# Nanobody mutants against a Diabrotica transporter

The target is multidrug resistance-associated protein 4-like from the beetle Diabrotica, possibly a single domain of it. The site is mostly helical and mixes hydrophobic and charged side chains.

Target sequence: MRFANFTLITIAHRLQTIMQTDKVLLMDNGYLVECDHPYRLILKRGKFYDLVQQTGDATAAHLEDMAYKHFTQHHS

Starting nanobody: EVQLVESGGGLVQPGGSLRLSCAASGFFLELTWMSWVRQAPGKGLEWIGRIEVDGSTYYNPSLESLVTISRDNSKNTLYLQMNSLRAEDTATYYCARTRVLGGRDDPVGQLDVWGQGTTVTVSS

Predicted structure:
Amino acid sequence: MRFANFTLITIAHRLQTIMQTDKVLLMDNGYLVECDHPYRLILKRGKFYDLVQQTGDATAAHLEDMAYKHFTQHHS
Amino acid sequence: EVQLVESGGGLVQPGGSLRLSCAASGFFLELTWMSWVRQAPGKGLEWIGRIEVDGSTYYNPSLESLVTISRDNSKNTLYLQMNSLRAEDTATYYCARTRVLGGRDDPVGQLDVWGQGTTVTVSS
């Protein structure tokens, strides 16, 4: 778990920044597979959802809350 | 502040129907998942079902034929319609705001904001 925990912390830090953006672009083998607000991508439970879930239950819940708050501030 | 208030509980005869309401304030319930749970006297929590942002509903298989979850976004209110009620449906009913992430396959574990509950008693 030592090195896995370090990698997860690094991913979560990047995701915190991403949750405060209006659009996330996910690429797979050169193809755009998801493009939307991070909260809407979480709701779709696709690849972005899977990535956020990998951070663990507590971190994922926090990231969802960040995305939700940003979403409601820009969709009033 | 975020708040949920359930209403519509009371005494109902076996075979009867009842609609419970859950008024939300401090957030838009149409932008989150919402769930109903219940607790019979002396028993644990039982998940009833949820409604997702897109309007899709998912139910506890043991209750699916008896309940319907809906919402009125203009009133920021969640509903639980219950039909063919039996004594075993006597419980306190709660609505709750539901996270999409952070809980595994434990639907009760995804609930982050709870109402105070409304009590339904099914008795002749």

All structures and effects on binding here are computed predictions, with nothing measured in a laboratory. Numbering runs sequentially along each chain, not by an antibody scheme. Target residues are marked as such; all others belong to the nanobody. Each mutant is made from, and compared with, the best design so far, initially the starting nanobody.

## 1. V53A and G102Y

Q: In CDR2, Val53 rests against target Leu43; in CDR3, Gly102 makes a backbone hydrogen bond to target Gln53. What do V53A and G102Y do?

A: The mutant scores far below the start and is dropped. No reliable pose emerges. Alanine may lose hydrophobic contact, or tyrosine may fit poorly.

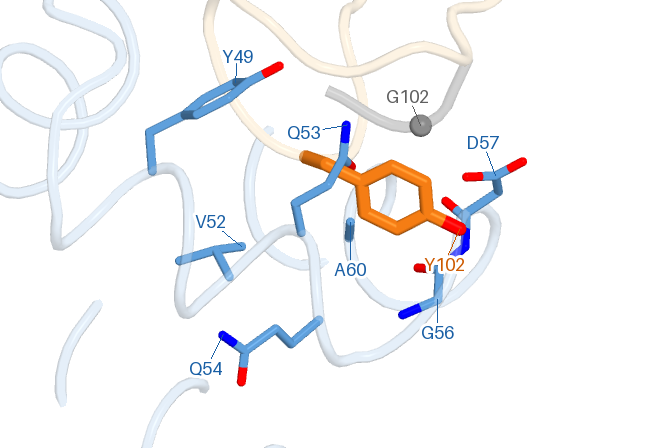
G102Y near target Tyr49 and Gln53, with the old side chain gray, the new one orange and target residues blue. Throughout, dashed lines are the polar contacts of just the one model drawn; a bond that most other predictions lack is treated as absent in the text.

## 2. G102R and G103L

Q: Gly102 bonds to target Gln53, which Gly103 only grazes. How do G102R and G103L fare?

A: They score far below the start, which stays. The pose is uncertain; losing both glycines may restrict the turn of CDR3.

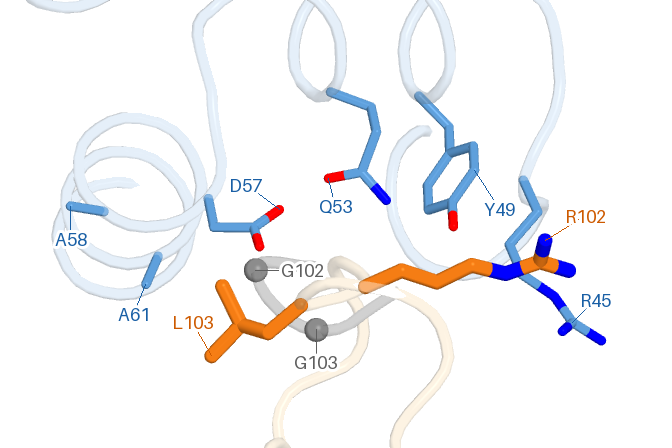
G102R and G103L near target Gln53 and Asp57.

## 3. E52D and V100W

Q: Glu52 in CDR2 brushes target Arg45. Val100 in CDR3 nestles against target Ile42, Arg45 and Tyr49, with a backbone hydrogen bond to target Glu64. What follows from E52D and V100W?

A: This mutant scores below the start and is set aside. Its placement is unresolved, but tryptophan may be too large for valine's space.

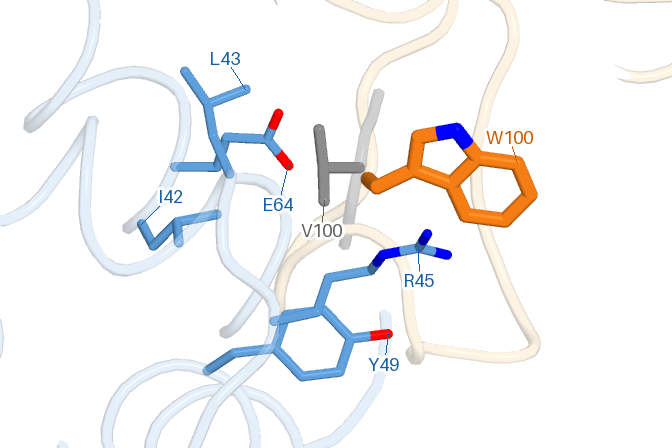
V100W near target Ile42, Arg45 and Tyr49.

## 4. V100E and L101F

Q: Beside Val100, Leu101 lies among target Ile42, Tyr49, Val52, Gln53, Ala60 and Glu64; both make backbone bonds to that glutamate. What about V100E with L101F?

A: The start stays, since the mutant scores far below it. No convincing complex forms. A buried charge or a wider ring could each disturb this largely hydrophobic patch.

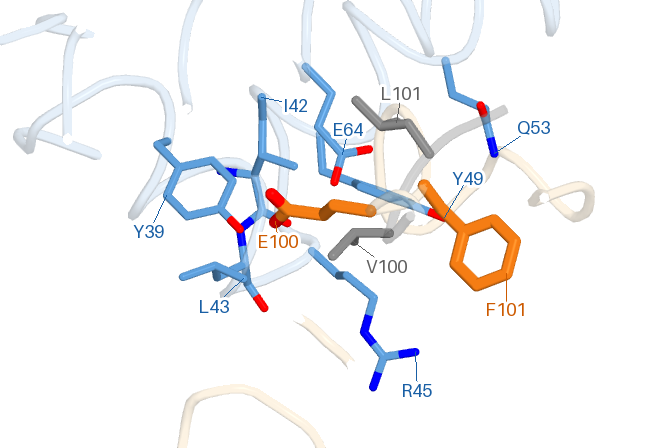
V100E and L101F near target Ile42, Tyr49 and Glu64.

## 5. F27I and L31Y

Q: In CDR1, Phe27 skims target Tyr68, while Leu31 contacts target Phe71 and makes a backbone hydrogen bond to target Tyr39. What do F27I and L31Y do?

A: The mutant scores far above the start and becomes the best design so far. Ile27 sits against target Tyr68, and Tyr31 keeps leucine's contacts. Phe28 gains a backbone bond to target Tyr68 and contact with target Thr72, while Arg97 forms a salt bridge with target Asp65. CDR1 probably fits this aromatic surface better, though neither mutation can be credited alone.

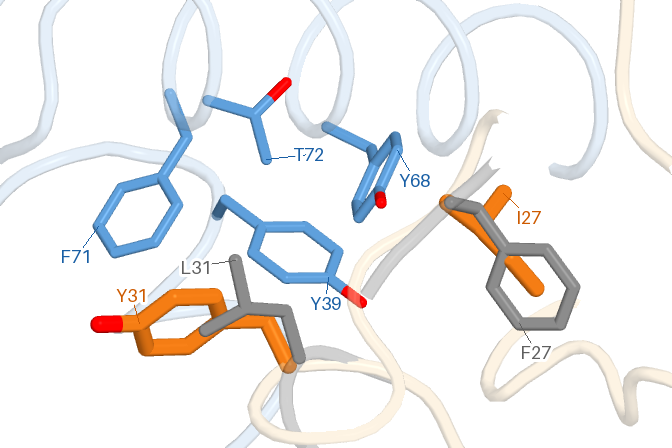
F27I and L31Y near target Tyr39, Tyr68 and Phe71.

## 6. F28Y and R97K

Q: Phe28 meets target Tyr68 and Thr72, and Arg97 in CDR3 pairs with target Asp65. How do F28Y and R97K compare?

A: They score about level with mutant 5 and are not kept. Tyr28 retains its contacts and reaches target Ser76, Thr32 hydrogen-bonds to target Tyr68, and Lys97 loses the salt bridge. Gains and loss may cancel.

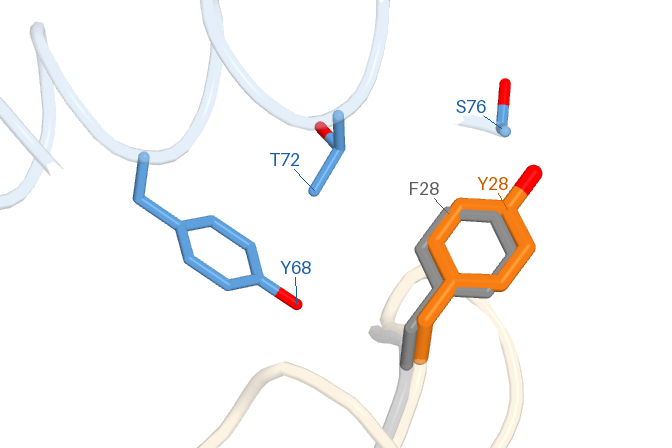
F28Y near target Tyr68, Thr72 and Ser76.

## 7. V100R and R104H

Q: Val100 now contacts target Ile42, Leu43, Arg45 and Glu64, while Arg104 in CDR3 just reaches target Asp57. What happens with V100R and R104H?

A: The result scores far below mutant 5. No dependable pose is found; a long cation at 100 may suit neither the hydrophobic patch nor target Arg45.

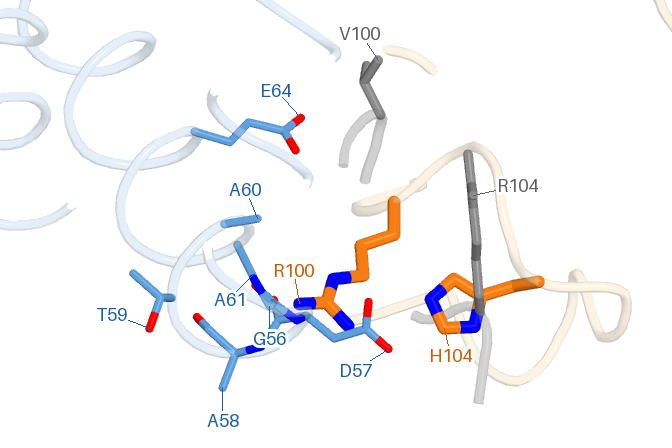
V100R and R104H near target Asp57, Ala61 and Glu64.

## 8. F28Y and V100Y

Q: Phe28 rests on target Thr72, and Val100 on the patch around target Ile42. What do F28Y and V100Y bring?

A: The pair scores far below mutant 5. The pose is uncertain, but F28Y is tolerated in mutant 6, so the bulk of Tyr100 is the likelier cause.

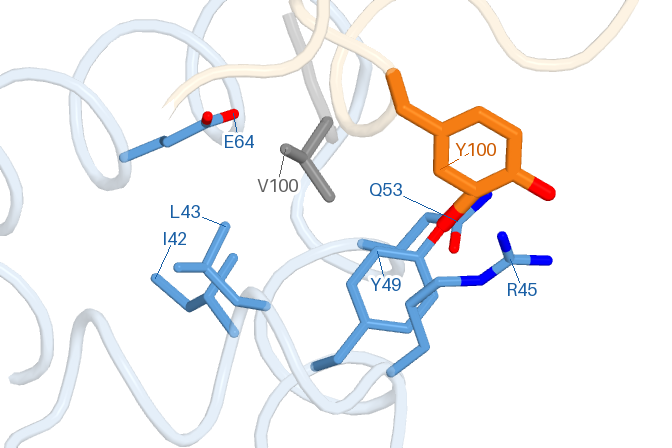
V100Y near target Ile42, Tyr49 and Gln53.

## 9. V100Y and G103Y

Q: Val100 occupies that same patch, whereas Gly103 has no lasting contact. What about V100Y with G103Y?

A: This combination scores far below mutant 5. It has no settled placement, consistent with crowding at 100, though Tyr103 may contribute.

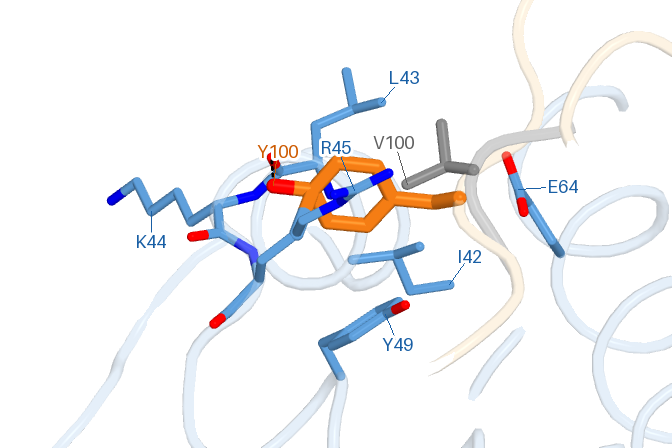
V100Y near target Leu43, Arg45 and Glu64.

## 10. V100M and G103V

Q: With Val100 against target Ile42 and Gly103 free, how do V100M and G103V fare?

A: They score far below mutant 5, without a reliable pose. Hydrophobicity alone may not suffice at 100, or branched Val103 may strain the loop.

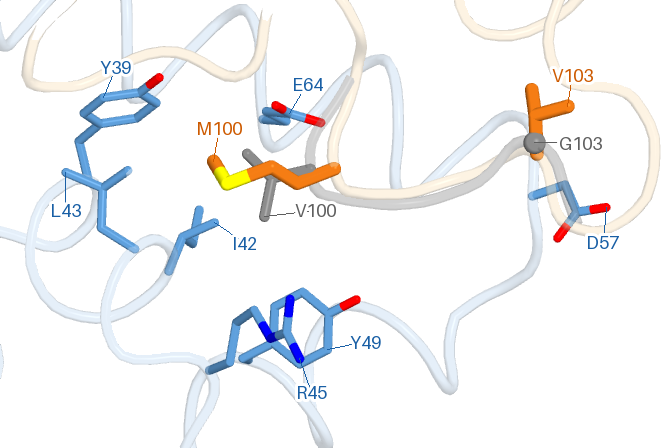
V100M and G103V near target Ile42, Tyr49 and Asp57.

## 11. Y31N and R99Y

Q: Tyr31 engages target Tyr39 and Phe71; Arg99 in CDR3 grazes target Ala61 and Glu64. What follows from Y31N and R99Y?

A: The design scores far below mutant 5. Its pose is unresolved; small, polar asparagine may cover target Phe71 poorly, but R99Y could also matter.

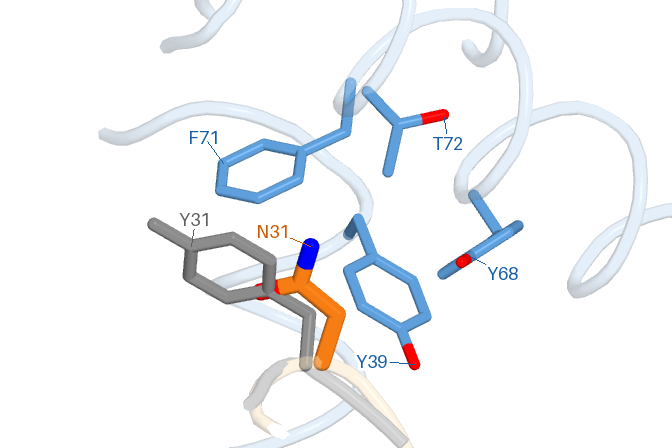
Y31N near target Tyr39 and Phe71.

## 12. Y31H and R97E

Q: Tyr31 leans on target Phe71, and Arg97 pairs with target Asp65. What do Y31H and R97E do?

A: Together they score far below mutant 5. No clear arrangement emerges. Glu97 may repel target Asp65, and histidine offers less hydrophobic surface.

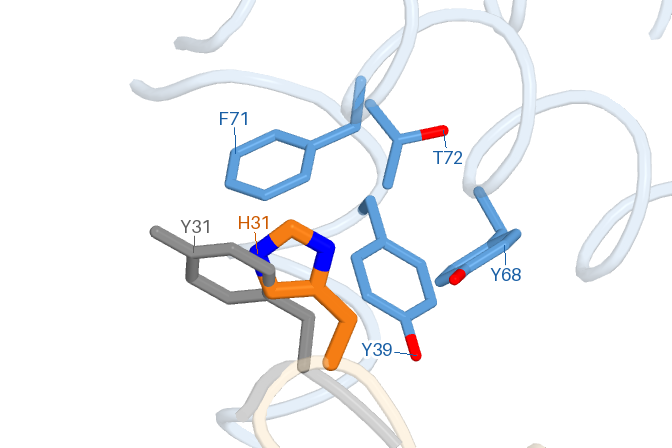
Y31H near target Tyr39 and Phe71.

## 13. I27W and R97F

Q: Ile27 touches target Tyr68, and Arg97 bridges to target Asp65. How do I27W and R97F compare?

A: Mutant 5 stays, as this one scores far below it. The pose is uncertain. Mutant 6 tolerates losing the bridge, so ill-fitting rings seem a likelier cause.

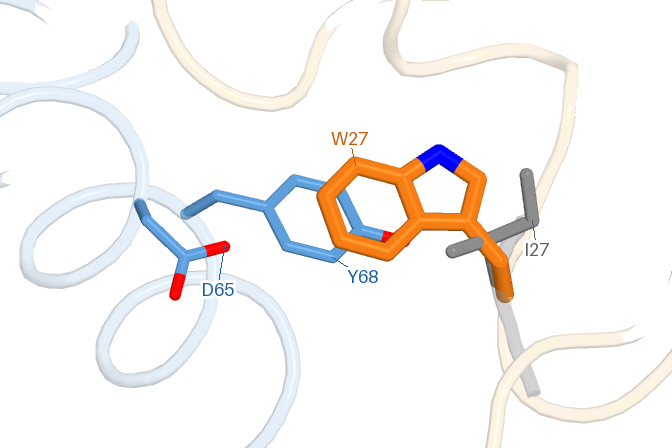
I27W near target Asp65 and Tyr68.

## 14. R99K and D105P

Q: Arg99 lightly meets target Ala61 and Glu64, while Asp105 in CDR3 has no stable partner on the target. What about R99K and D105P?

A: The mutant scores far below mutant 5, with no trustworthy pose. The contacts do not explain this; proline may distort the loop.

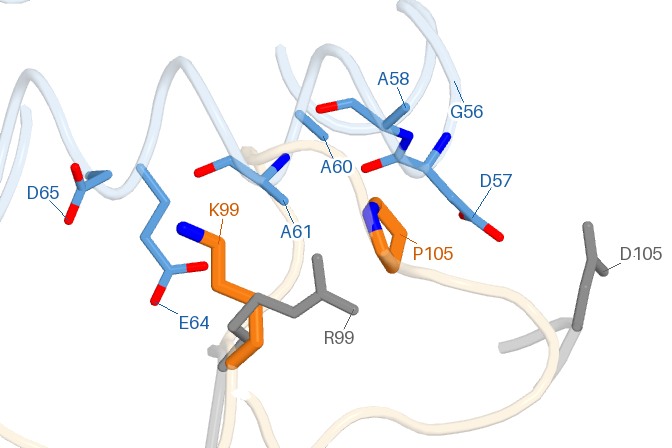
R99K and D105P near target Asp57, Ala61 and Glu64.

## 15. G103H and D105Y

Q: Neither Gly103 nor Asp105 consistently touches the target. What happens with G103H and D105Y?

A: Scoring above mutant 5, this becomes the best design so far. His103 only brushes target Asp57, and Tyr105 makes no lasting contact. Elsewhere, Tyr31 reaches target Thr72, Trp33 meets target Leu43, and Arg99 forms a salt bridge with target Glu64. The benefit may be indirect, through loop shape or less negative charge near an acidic surface.

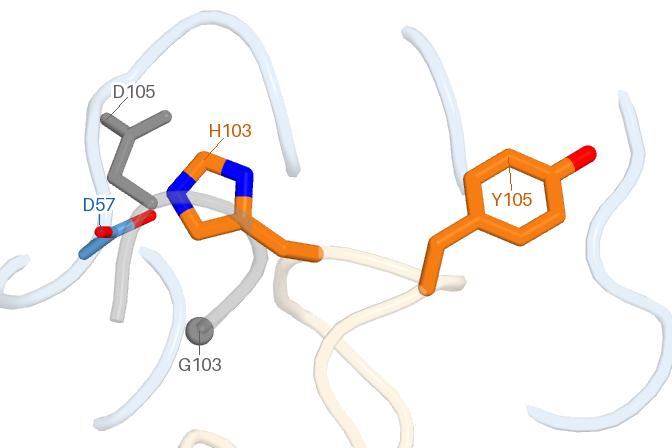
G103H and D105Y with target Asp57.

## 16. H103K and R104P

Q: His103 skims target Asp57, and Arg104 lies near the similarly charged target Arg45. What do H103K and R104P bring?

A: They score about even with mutant 15, which stays. Lys103 grazes target Asp57, and Pro104 grazes target Arg45. Removing the like charge brings no evident gain, perhaps because these positions are peripheral.

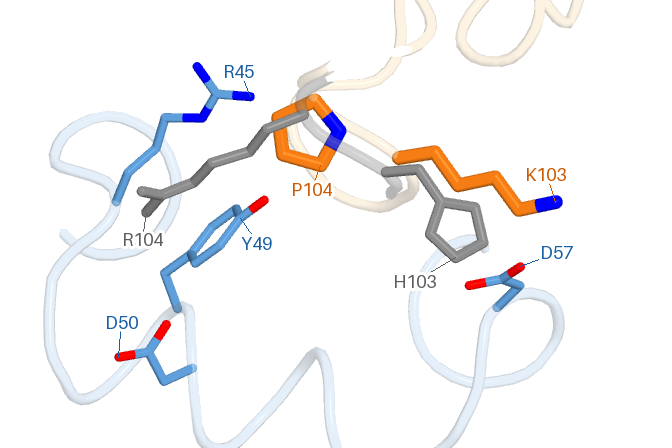
H103K and R104P near target Arg45 and Asp57.

## 17. G102H and H103K

Q: Gly102 makes its backbone bond to target Gln53, and His103 brushes target Asp57. How do G102H and H103K fare?

A: The mutant roughly ties mutant 15 and is not kept. His102 preserves the bond, while Lys103 lies against target Gln53 and makes a backbone bond to target Asp57. Glycine therefore seems dispensable at 102, at least in this loop.

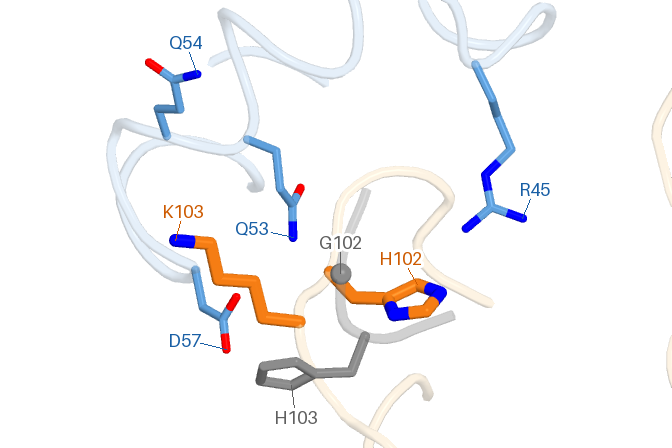
G102H and H103K near target Gln53 and Asp57.

## 18. F28P and L29F

Q: In CDR1, Phe28 makes a backbone bond to target Tyr68 and touches target Thr72; Leu29 has no lasting contact. What do F28P and L29F do?

A: The mutant scores above mutant 15, and both mutations are kept. Pro28 loses the bond but fits against target Tyr68, Phe71 and Thr72, while Phe29 stays uninvolved. Thr32 contacts and hydrogen-bonds to target Tyr68. Tyr31 trades target Thr72 for target Leu43, which Trp33 releases, and Arg50 no longer sits near target Arg45. Proline may stiffen CDR1 in a suitable shape, though its effect is not isolated.

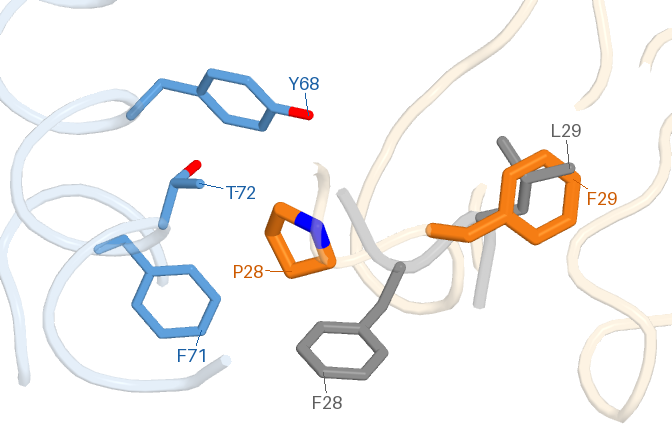
F28P and L29F near target Tyr68, Phe71 and Thr72.

## What this target wants

Mutant 18 is the best overall and scores far above the start. It carries F27I, F28P, L29F, L31Y, G103H and D105Y, and its interface is confidently predicted.

Final nanobody: EVQLVESGGGLVQPGGSLRLSCAASGIPFEYTWMSWVRQAPGKGLEWIGRIEVDGSTYYNPSLESLVTISRDNSKNTLYLQMNSLRAEDTATYYCARTRVLGHRYDPVGQLDVWGQGTTVTVSS

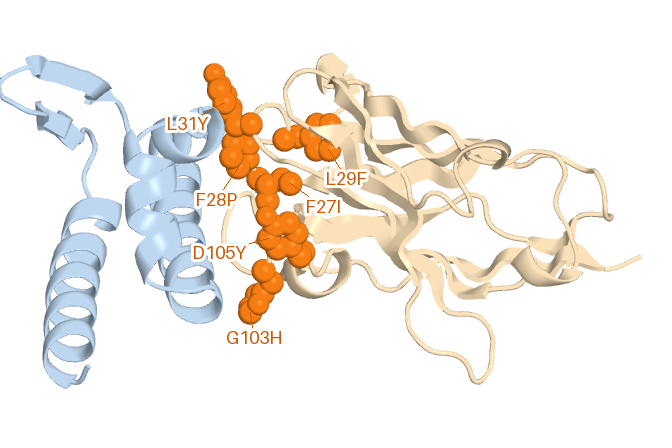
The final complex, with the target pale blue, the nanobody pale orange and changed side chains as orange spheres.

The predictions favor a compact aliphatic CDR3 tip, with Val100 and Leu101 against target Ile42 and Tyr49. Backbone bonds link this pair to target Glu64, and position 102 to target Gln53. In CDR1, they favor the rings of Pro28 and Tyr31 on the aromatic face around target Phe71, with Thr32 bonding to target Tyr68. Complementary charges border these patches: Arg97 and Arg99 face target Glu64 and Asp65, and Glu52 pairs with target Arg45. Positions 103 and 104 accept some variety.

The predictions disfavor larger or charged residues at 100, smaller polar residues at 31, and acidic or aromatic residues at 97. Because every mutant pairs two mutations, these preferences remain inferences.